# Fitting a nanobody to a charged strand edge on a DsbA-family protein

This site poses a mixed chemical problem. A strand offers backbone hydrogen bonds and has hydrophobic side chains beside it, but aspartate, glutamate and arginine lie close by. A binder has to cover nonpolar surface without leaving those charges cut off from both water and a partner.

The target was a predicted dithiol-disulfide isomerase of the DsbA family from Brevibacterium, and the binder was a nanobody (VHH).

Target sequence: MVVEAAGTDGAVQQSGGRRVRIDVWTDLVCPWCYVGQGRLERAIADEGVDVDLVVHSFELDPSAPHARGDSSAPDGAVPSVGAVPSNIDYLITAKGMPREQVVAMEERVGGLAAELDMPYAQERPMANTRTLHRVVQTVAATVDEATAAVLFSQLQGGYFAGTFDPFDTDSLVQRAVEAGAPEEAVRRAAAGESAEADDAVEADIARARSLGAQGVPFMVFDDRVAAPGAMDVATYRRALRQLADGEEVA

Starting nanobody: EVQLVESGGGLVQAGGSLRLFCAASGFTIDAFIMAWLRQAPGKRREWVADIGIYGTARYADSVKDRFTISRDNAKNTVSLQMNSLKPEDTAIYFCARKDLVDLGQGPLRRDNYDYWGQGTQVTVSS

A model of the two together, with the target as the first chain:
Amino acid sequence: MVVEAAGTDGAVQQSGGRRVRIDVWTDLVCPWCYVGQGRLERAIADEGVDVDLVVHSFELDPSAPHARGDSSAPDGAVPSVGAVPSNIDYLITAKGMPREQVVAMEERVGGLAAELDMPYAQERPMANTRTLHRVVQTVAATVDEATAAVLFSQLQGGYFAGTFDPFDTDSLVQRAVEAGAPEEAVRRAAAGESAEADDAVEADIARARSLGAQGVPFMVFDDRVAAPGAMDVATYRRALRQLADGEEVA
Amino acid sequence: EVQLVESGGGLVQAGGSLRLFCAASGFTIDAFIMAWLRQAPGKRREWVADIGIYGTARYADSVKDRFTISRDNAKNTVSLQMNSLKPEDTAIYFCARKDLVDLGQGPLRRDNYDYWGQGTQVTVSS
């Protein structure tokens, strides 16, 4: 699911309402980030508000095993043996959850996605997300933040639809290059050879922590209004309307 | 100890300019909304401007297009550039901070500033 870019007609030259900036801390593998994004996009559409979306990195599990062939793994890290585990197998084995609970969780979130007319594959690959965040940060730095947000939304949509494996580094790099990023820069970032990309990822995580975020999704509207977790559509709509009209959100 | 210390006030002729500074210590401003408020003689304290965590500014109608708030997170400072000053701008100017409004919290999310500076006097002569 992709936030529509501004410029669909000449009406942008009329300042009919303030544009609302939204900073989103997110991780690709997070089902609630997917649902939260879908709810946010529904609210944006319902209110007709112009939005500048900025995506920030967050890692749900920085210690997750790296996908096989991830050359950026730290020295001494144990790479994934064989195929990248599914989210279901990861939750059962790495997090110790009973299978019945995992299935119930996936069914619940899948139902929420279905209410939003969004696809939801119950089984998805699960691995360390640092390489993905490096690539998205590189697109932000070499192209712009709006392009990086669109790219992230496309990767997220493909991941949850079961049509894209973000842990295939060549496929990830190709998507970033198609978005306009220089291939050399993207490949260096994916290989863990970009201090700038790692610094940007770590700055985003530190920023979320300083703002009191306890998890993702975490959103800040217009630099002033925090929305922790995936809020309902009505809550996002109220915040967007008040901010677009220049009213203080109480 | 959280402290906000204002400076840069003084006497200026109508039409003139001043730049106020607010130095923060005991915390970093990067996670907070920072604001300028003012109190004229015999009046209640009023909001002048505030600036969000990524630099989005808001202004009271009475100062819009004349005042500019800015933040410098690296220096841990906030400033207020005041142009085209009028006698009505005469007041003590205070720097203040507040938390982000939290949509996940109940009715306790009020517009309350939790720390204030001691203020700096601005006097605009006609």
């Amino acid at each position: 699911m992709v936030v529509e870019a501004a410029g669909t007609d000449g009406a942008v030259q009329q300042s009919g309402g303030r544009r609302v900036r939204i900073d989103v801390w997110t991780d690709l593998v997070c089902p609630w980030c997917y649902v939260g994004q879908g709810r946010l996009e529904r609210a944006i559409a319902d209110e007709g508000v112009d939005v500048d979306l900025v995506v920030h990195s967050f890692e749900l599990d920085p210690s997750a095993p790296h996908a096989r062939g991830d050359s950026s793994a730290p020295d001494g890290a144990v790479p994934s043996v064989g195929a990248v585990p599914s989210n279901i197998d990861y939750l059962i084995t790495a997090k110790g959850m009973p299978r019945e609970q995992v299935v119930a969780m996936e069914e619940r979130v899948g139902g929420l996605a279905a209410e939003l007319d969004m696809p939801y594959a119950q089984e998805r690959p699960m691995a360390n997300t640092r390489t993905l965040h490096r690539v998205v940060q590189t697109v932000a730095a070499t192209v712009d933040e709006a392009t990086a947000a669109v790219l992230f939304s496309q990767l997220q949509g493909g991941y949850f639809a079961g049509t894209f494996d973000p842990f295939d580094t060549d496929s990830l790099v190709q998507r970033a290059v198609e978005a306009g990023a220089p291939e050399e820069a993207v490949r260096r970032a994916a290989a863990g050879e970009s201090a700038e990309a790692d610094d940007a990822v770590e700055a985003d995580i530190a920023r979320a922590r300083s703002l009191g975020a306890q998890g993702v999704p975490f959103m800040v509207f217009d630099d002033r209004v925090a929305a922790p977790g995936a809020m309902d559509v009505a809550t996002y709509r109220r915040a967007l309307r008040q901010l677009a009209d220049g009213e203080e959100v109480a | 100890e959280v402290q906000l210390v204002e400076s840069g006030g003084g006497l200026v002729q109508a039409g003139g300019s001043l730049r106020l500074f607010c130095a923060a210590s005991g915390f970093t401003i990067d996670a907070f909304i920072m604001a300028w408020l003012r109190q004229a003689p015999g009046k209640r304290r009023e909001w002048v401007a505030d600036i969000g965590i990524y630099g989005t500014a808001r202004y009271a109608d009475s100062v819009k297009d004349r005042f500019t708030i800015s933040r410098d997170n690296a220096k841990n400072t906030v400033s207020l550039q005041m142009n085209s000053l009028k006698p009505e701008d005469t007041a003590i100017y205070f720097c203040a901070r507040k938390d982000l409004v939290d949509l996940g919290q109940g009715p306790l999310r009020r517009d309350n500033y939790d720390y204030w500076g001691q203020g700096t006097q601005v006097t605009v002569s006609s």

All structures and binding effects here were computed, and would need confirming by experiment. Numbering runs sequentially along each chain and follows no antibody scheme.

In the starting model, the binder's CDR2 sat against the target's Asp223 loop. In CDR3, Val101 and Leu103 paired their backbones with the target strand from Arg224 to Ala226. Binder Asp30 and Asp50 formed salt bridges with target Arg207 and Arg224, respectively. Every swap below was made in the binder, starting from the running best.

## Trial 1: p.Gly104Leu

Against the starting design, p.Gly104Leu roughly tied on predicted affinity. Gly104 in CDR3 had only grazed the target, whereas leucine packed against target Met231. Meanwhile, binder Asp102 lost its contact with target Pro228, so gains and losses may have cancelled. The swap was not kept.

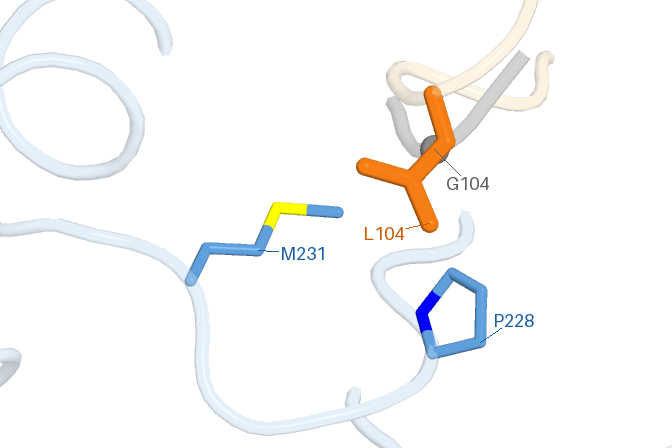
The p.Gly104Leu swap near target Pro228 and Met231, with the old side chain in gray, the new one in orange and target residues in blue. In every panel, a dashed line is a polar contact in that particular model; the text goes by what most predictions agree on, which may be fewer bonds.

## Trial 2: p.Asp50Ser/p.Lys98Glu/p.Val101Met/p.Gly104Met

The computed verdict on p.Asp50Ser/p.Lys98Glu/p.Val101Met/p.Gly104Met was an impaired binder, and it was dropped. Asp50 in CDR2 and Lys98 in CDR3 had formed salt bridges with target Arg224 and Glu248, and neither replacement found a lasting partner. Met101 kept the strand pairing and Met104 reached target Met231, but the pose shifted. Lost charge pairing is a plausible cause, though no swap was isolated.

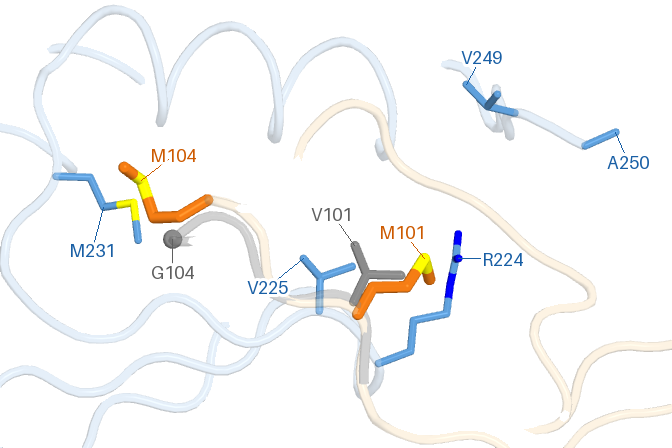
The p.Val101Met/p.Gly104Met swaps with target Arg224, Val225 and Met231.

## Trial 3: p.Arg58Lys/p.Leu103Val

The p.Arg58Lys/p.Leu103Val variant was predicted to bind less tightly than the running best. Arg58 in CDR2 had bridged to target Glu248, whereas lysine lay against target Gln214 in a shifted pose. Leu103 had covered target Val225, Ala227, Thr235 and Ala239. Valine gave up that packing, and its backbone bond moved from target Ala226 to Arg224. It may have been too short for the patch, although the lost salt bridge could also matter. Neither swap was retained.

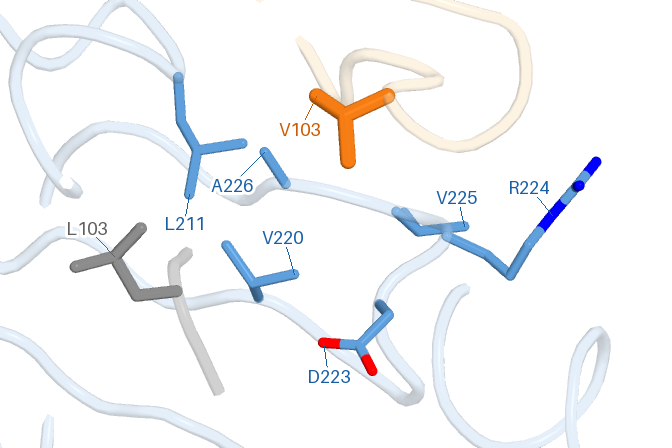
The p.Leu103Val swap near target Arg224, Val225 and Ala226, with the old binder laid onto the new pose.

## Trial 4: p.Gly52Lys

The p.Gly52Lys swap came out as a large predicted loss and was discarded. Gly52 in CDR2 had made only glancing contact with target Asp223 and Arg224, and the variant could not be placed reliably. There may be no room for a side chain here, or the loop may need glycine's backbone freedom.

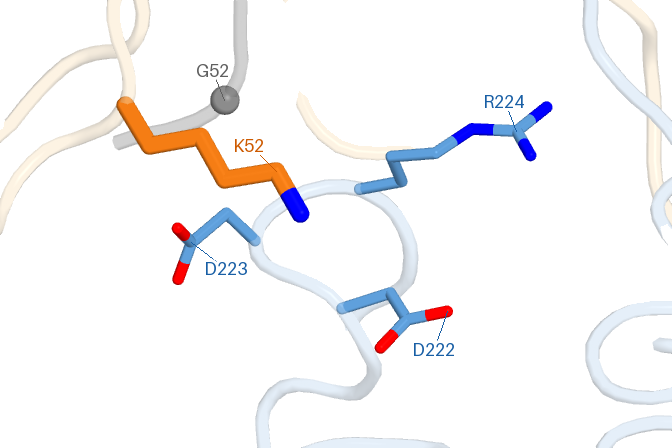
The p.Gly52Lys swap with target Asp222, Asp223 and Arg224.

## Trial 5: p.Tyr54Phe

With p.Tyr54Phe, the complex was predicted to form more readily, making this the running best. Tyr54 in CDR2 had rested against target Arg21, Asp23, Trp25, Arg207 and Asp223. Phenylalanine kept that packing and added target His56, while giving up a hydrogen bond to Arg207. The ring therefore seemed to matter more than the hydroxyl, whose bond may not have repaid the cost of shedding water.

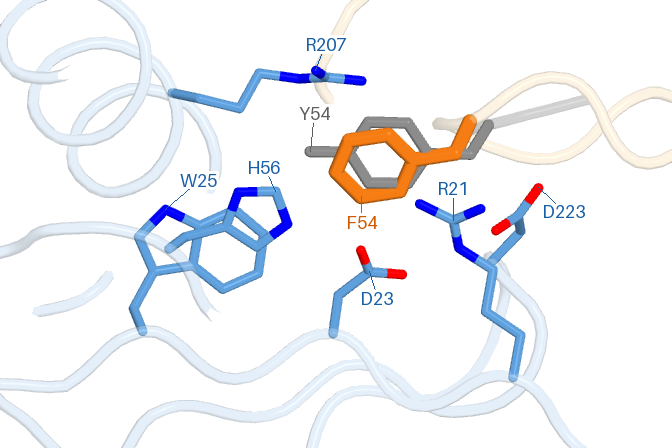
The p.Tyr54Phe swap among target Arg21, Asp23, Trp25, His56, Arg207 and Asp223.

## Trial 6: p.Leu100Ile

For p.Leu100Ile, computed affinity went sharply down, so leucine stayed. Leu100 in CDR3 had contacted target Val220, Arg224 and Ala226. Isoleucine no longer reached Val220, and binder Leu103 came away from target Ala239. The isomers are similarly hydrophobic, which points to shape: branching next to the backbone probably fitted this spot poorly.

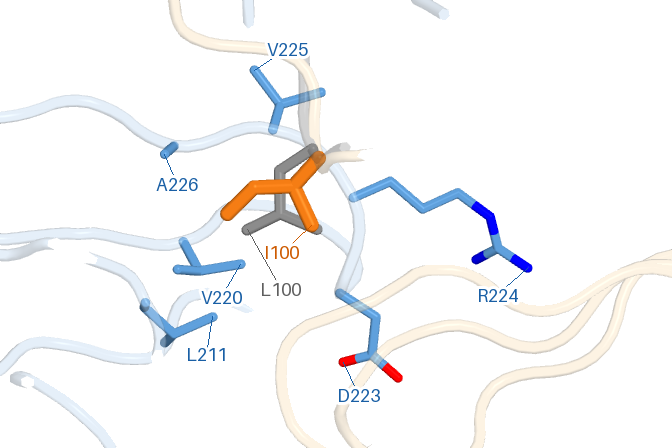
The p.Leu100Ile swap with target Leu211, Val220, Arg224 and Ala226.

## Trial 7: p.Ala31Arg/p.Ile51Val/p.Gly55Ser/p.Leu100Asn

Against the running best, p.Ala31Arg/p.Ile51Val/p.Gly55Ser/p.Leu100Asn lost heavily on predicted affinity and was set aside. Asn100 retained only target Arg224, leaving Val220 and Ala226. In CDR1, Arg31 kept target Leu211 but lost Ser210, while contacts at binder positions 51 and 55 were unchanged. A polar amide on nonpolar surface is the likeliest culprit, although it was not tested alone.

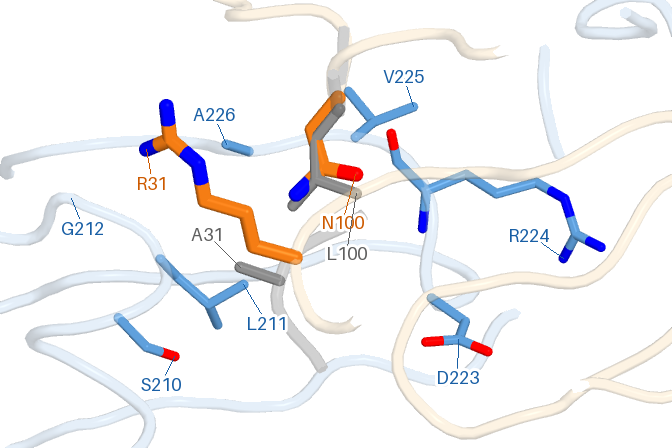
The p.Ala31Arg/p.Leu100Asn swaps with target Ser210, Leu211, Arg224 and Ala226.

## Trial 8: p.Ile33Gln/p.Phe54Arg

The verdict on p.Ile33Gln/p.Phe54Arg was much weaker predicted binding, and both swaps were dropped. Ile33 in CDR1 had leaned on target Arg224, and Phe54 had occupied the site around target Trp25. No dependable pose emerged, so the new contacts are unknown. Replacing both hydrophobic side chains with polar ones may have removed essential packing.

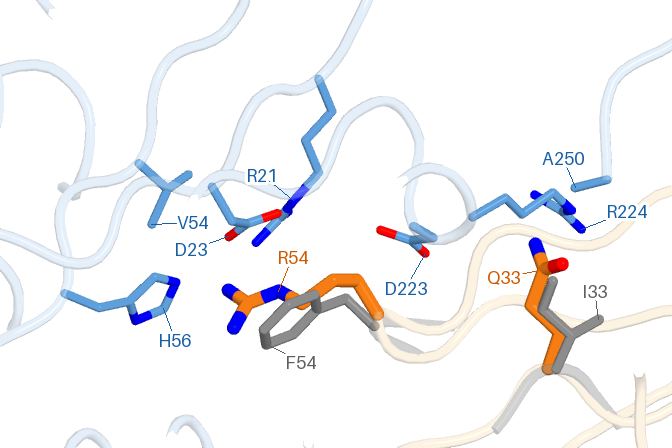
The p.Ile33Gln/p.Phe54Arg variant laid onto the earlier pose, near target Arg21, Asp23, His56 and Arg224.

## Trial 9: p.Thr56Ser/p.Gly106Phe

The p.Thr56Ser/p.Gly106Phe variant was expected to bind more tightly than the running best, and replaced it. Ser56 in CDR2 kept threonine's hydrogen bonds and added a side-chain bond to target Arg224. In CDR3, Gly106 had lacked a stable contact, whereas phenylalanine lay against target Arg238 on a helix. The extra polar bond, the added surface or both could have helped.

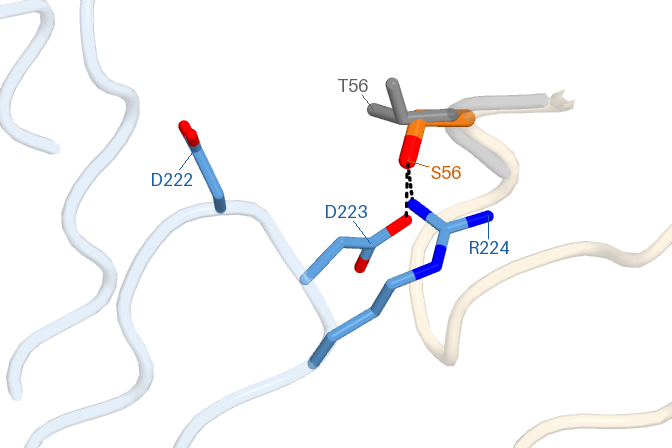
The p.Thr56Ser swap beside target Asp222, Asp223 and Arg224.

## Trial 10: p.Gly52Asn/p.Leu100Met/p.Arg109Asn/p.Arg110Leu

The p.Gly52Asn/p.Leu100Met/p.Arg109Asn/p.Arg110Leu set gave a large computed loss and was not kept. Leu100 had been seated on target Leu211, Val220, Arg224 and Ala226. Farther along CDR3, Arg109 had touched target Glu248 and Arg110 had skimmed target Ala250. Without a reliable new pose, contacts cannot explain the result, but binder positions 52 and 100 had each already been sensitive to a single swap.

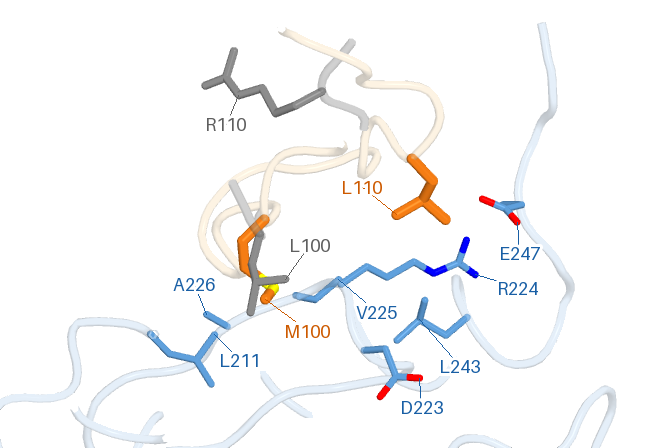
The p.Leu100Met/p.Arg110Leu swaps with target Leu211, Arg224, Ala226, Leu243 and Glu247.

## Trial 11: p.Ala31Thr/p.Ile53Val/p.Phe106Leu/p.Leu108Gly

After p.Ala31Thr/p.Ile53Val/p.Phe106Leu/p.Leu108Gly, the modelled complex formed far less readily, and the running best stood. The nanobody took a different pose, in which Thr31 and Val53 met target Trp32 instead of Leu211. Binder positions 106 and 108 lost their hold on the target helix around Arg238, Ala239 and Gln242. Trimming those CDR3 side chains may have released the original pose, though the swaps cannot be separated.

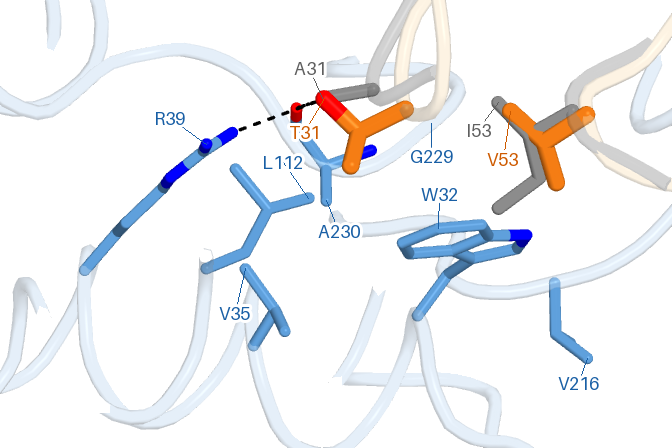
The p.Ala31Thr/p.Ile53Val swaps near target Trp32, Arg39 and Ala230, with the old binder laid onto the new pose.

## Trial 12: p.Ala31Gln/p.Phe54Trp/p.Arg58Glu/p.Val101Tyr

Predicted affinity fell with p.Ala31Gln/p.Phe54Trp/p.Arg58Glu/p.Val101Tyr, so none was carried forward. Trp54 kept the ring contacts and added a hydrogen bond to target Asp23, and Tyr101 preserved the strand pairing. However, Glu58 lost arginine's bonds to the backbone of target Val249 and Ala250, Gln31 lost target Leu211, and binder Asp30 lost its salt bridge. Those losses may have outweighed anything the indole offered.

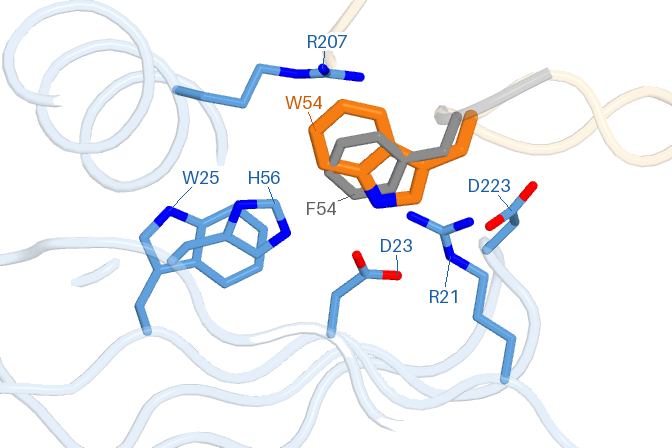
The p.Phe54Trp swap with target Asp23, Trp25, His56 and Arg207.

## Trial 13: p.Ile53Val/p.Leu103Ile/p.Pro107Leu/p.Arg109Gly

Against the running best, p.Ile53Val/p.Leu103Ile/p.Pro107Leu/p.Arg109Gly won on predicted affinity, and all four swaps were kept. Ile103 held its backbone bond while trading target Phe221 for Met231. Leu107 reached target Arg238 and Ala239, where proline had made no lasting contact. Val53 lost target Val220 but stayed bonded to Asp223. Gly109 let go of target Glu248, which now paired with binder Arg58. Better coverage of the helix is a reasonable explanation, but no single swap can claim the gain.

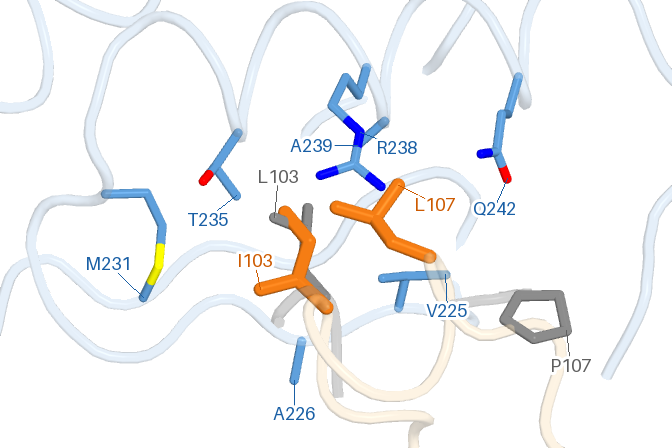
The p.Leu103Ile/p.Pro107Leu swaps with target Val225, Met231, Thr235, Arg238 and Ala239.

## Trial 14: p.Val101Asn/p.Leu107Lys

The computed verdict on p.Val101Asn/p.Leu107Lys was a weaker binder, and it was discarded. Asn101 kept the strand pairing and added a hydrogen bond to the backbone of target Arg224. Lys107, however, left target Arg238 and Ala239, and binder Phe106 lost target Ala239 and Leu243. A positive charge beside Arg238 may have pushed this stretch off the helix, although asparagine could share the blame.

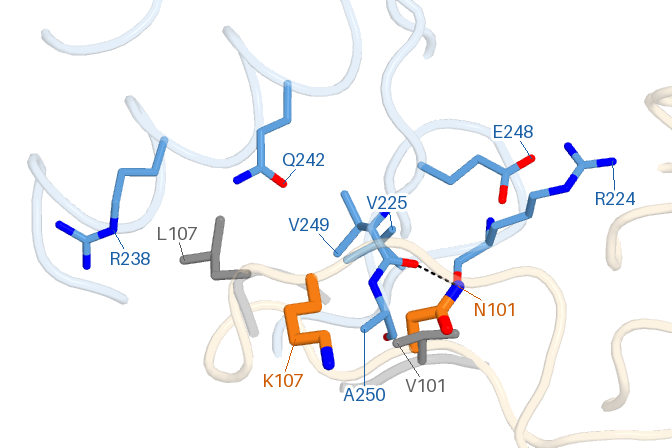
The p.Val101Asn/p.Leu107Lys swaps with target Arg224, Val225, Arg238 and Val249.

## Trial 15: p.Ala31Asn/p.Val101Leu

The p.Ala31Asn/p.Val101Leu variant was predicted to bind far less tightly than the running best and was dropped. Ala31 had only brushed the target, whereas asparagine hydrogen-bonded to target Ser210 and packed against Leu211. Leu101 kept valine's backbone bonds to target Arg224 and Ala226. These contacts do not explain the loss.

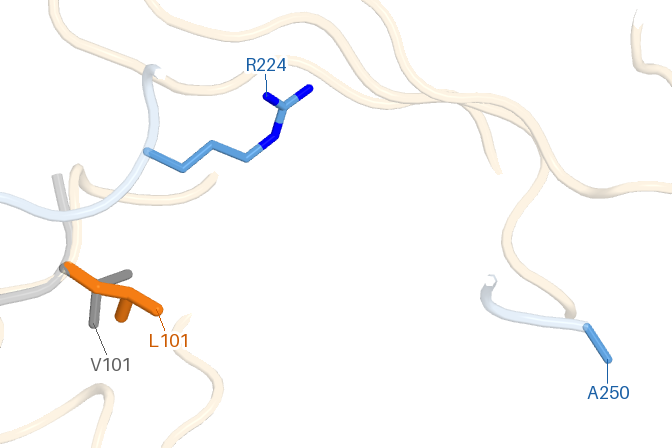
The p.Val101Leu swap with target Arg224 and Ala250.

## What this target wants from a binder

The overall best came from trial 13 and carried p.Ile53Val/p.Tyr54Phe/p.Thr56Ser/p.Leu103Ile/p.Gly106Phe/p.Pro107Leu/p.Arg109Gly. Its predicted binding was far better than that of the starting design, and its interface was modelled with confidence.

Final nanobody: EVQLVESGGGLVQAGGSLRLFCAASGFTIDAFIMAWLRQAPGKRREWVADIGVFGSARYADSVKDRFTISRDNAKNTVSLQMNSLKPEDTAIYFCARKDLVDIGQFLLGRDNYDYWGQGTQVTVSS

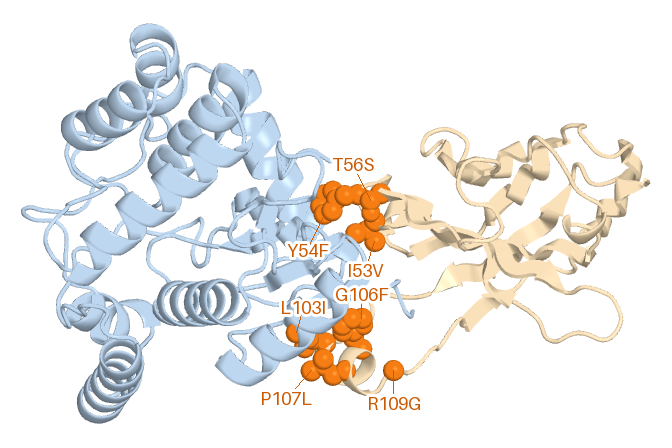
The whole final complex, with the target in pale blue, the binder in pale orange and side chains that differ from the start as orange spheres.

The predictions favor a CDR3 whose backbone at positions 101 and 103 pairs with target Arg224 and Ala226, with leucine at binder position 100 reaching target Leu211 and Val220. They also favor hydrophobic side chains at binder positions 103, 106 and 107, against the target helix from Thr235 to Leu243, though that evidence came from combined swaps.

In CDR2, they favor phenylalanine at 54 beside target Trp25, glycine at 52, and a small hydroxyl side chain at 56 for target Asp223 and Arg224. Binder Asp50 and Arg58 supply counter-charges for target Arg224 and Glu248.

The clearest things to avoid are a bulky residue at binder position 52 and a reshaped side chain at 100. More tentatively, the predictions argue against removing those counter-charges or placing a positive charge at binder position 54 or 107. Every variant that changed binder Ala31 or Val101 also fared worse, but always alongside other swaps, so keeping them is a precaution.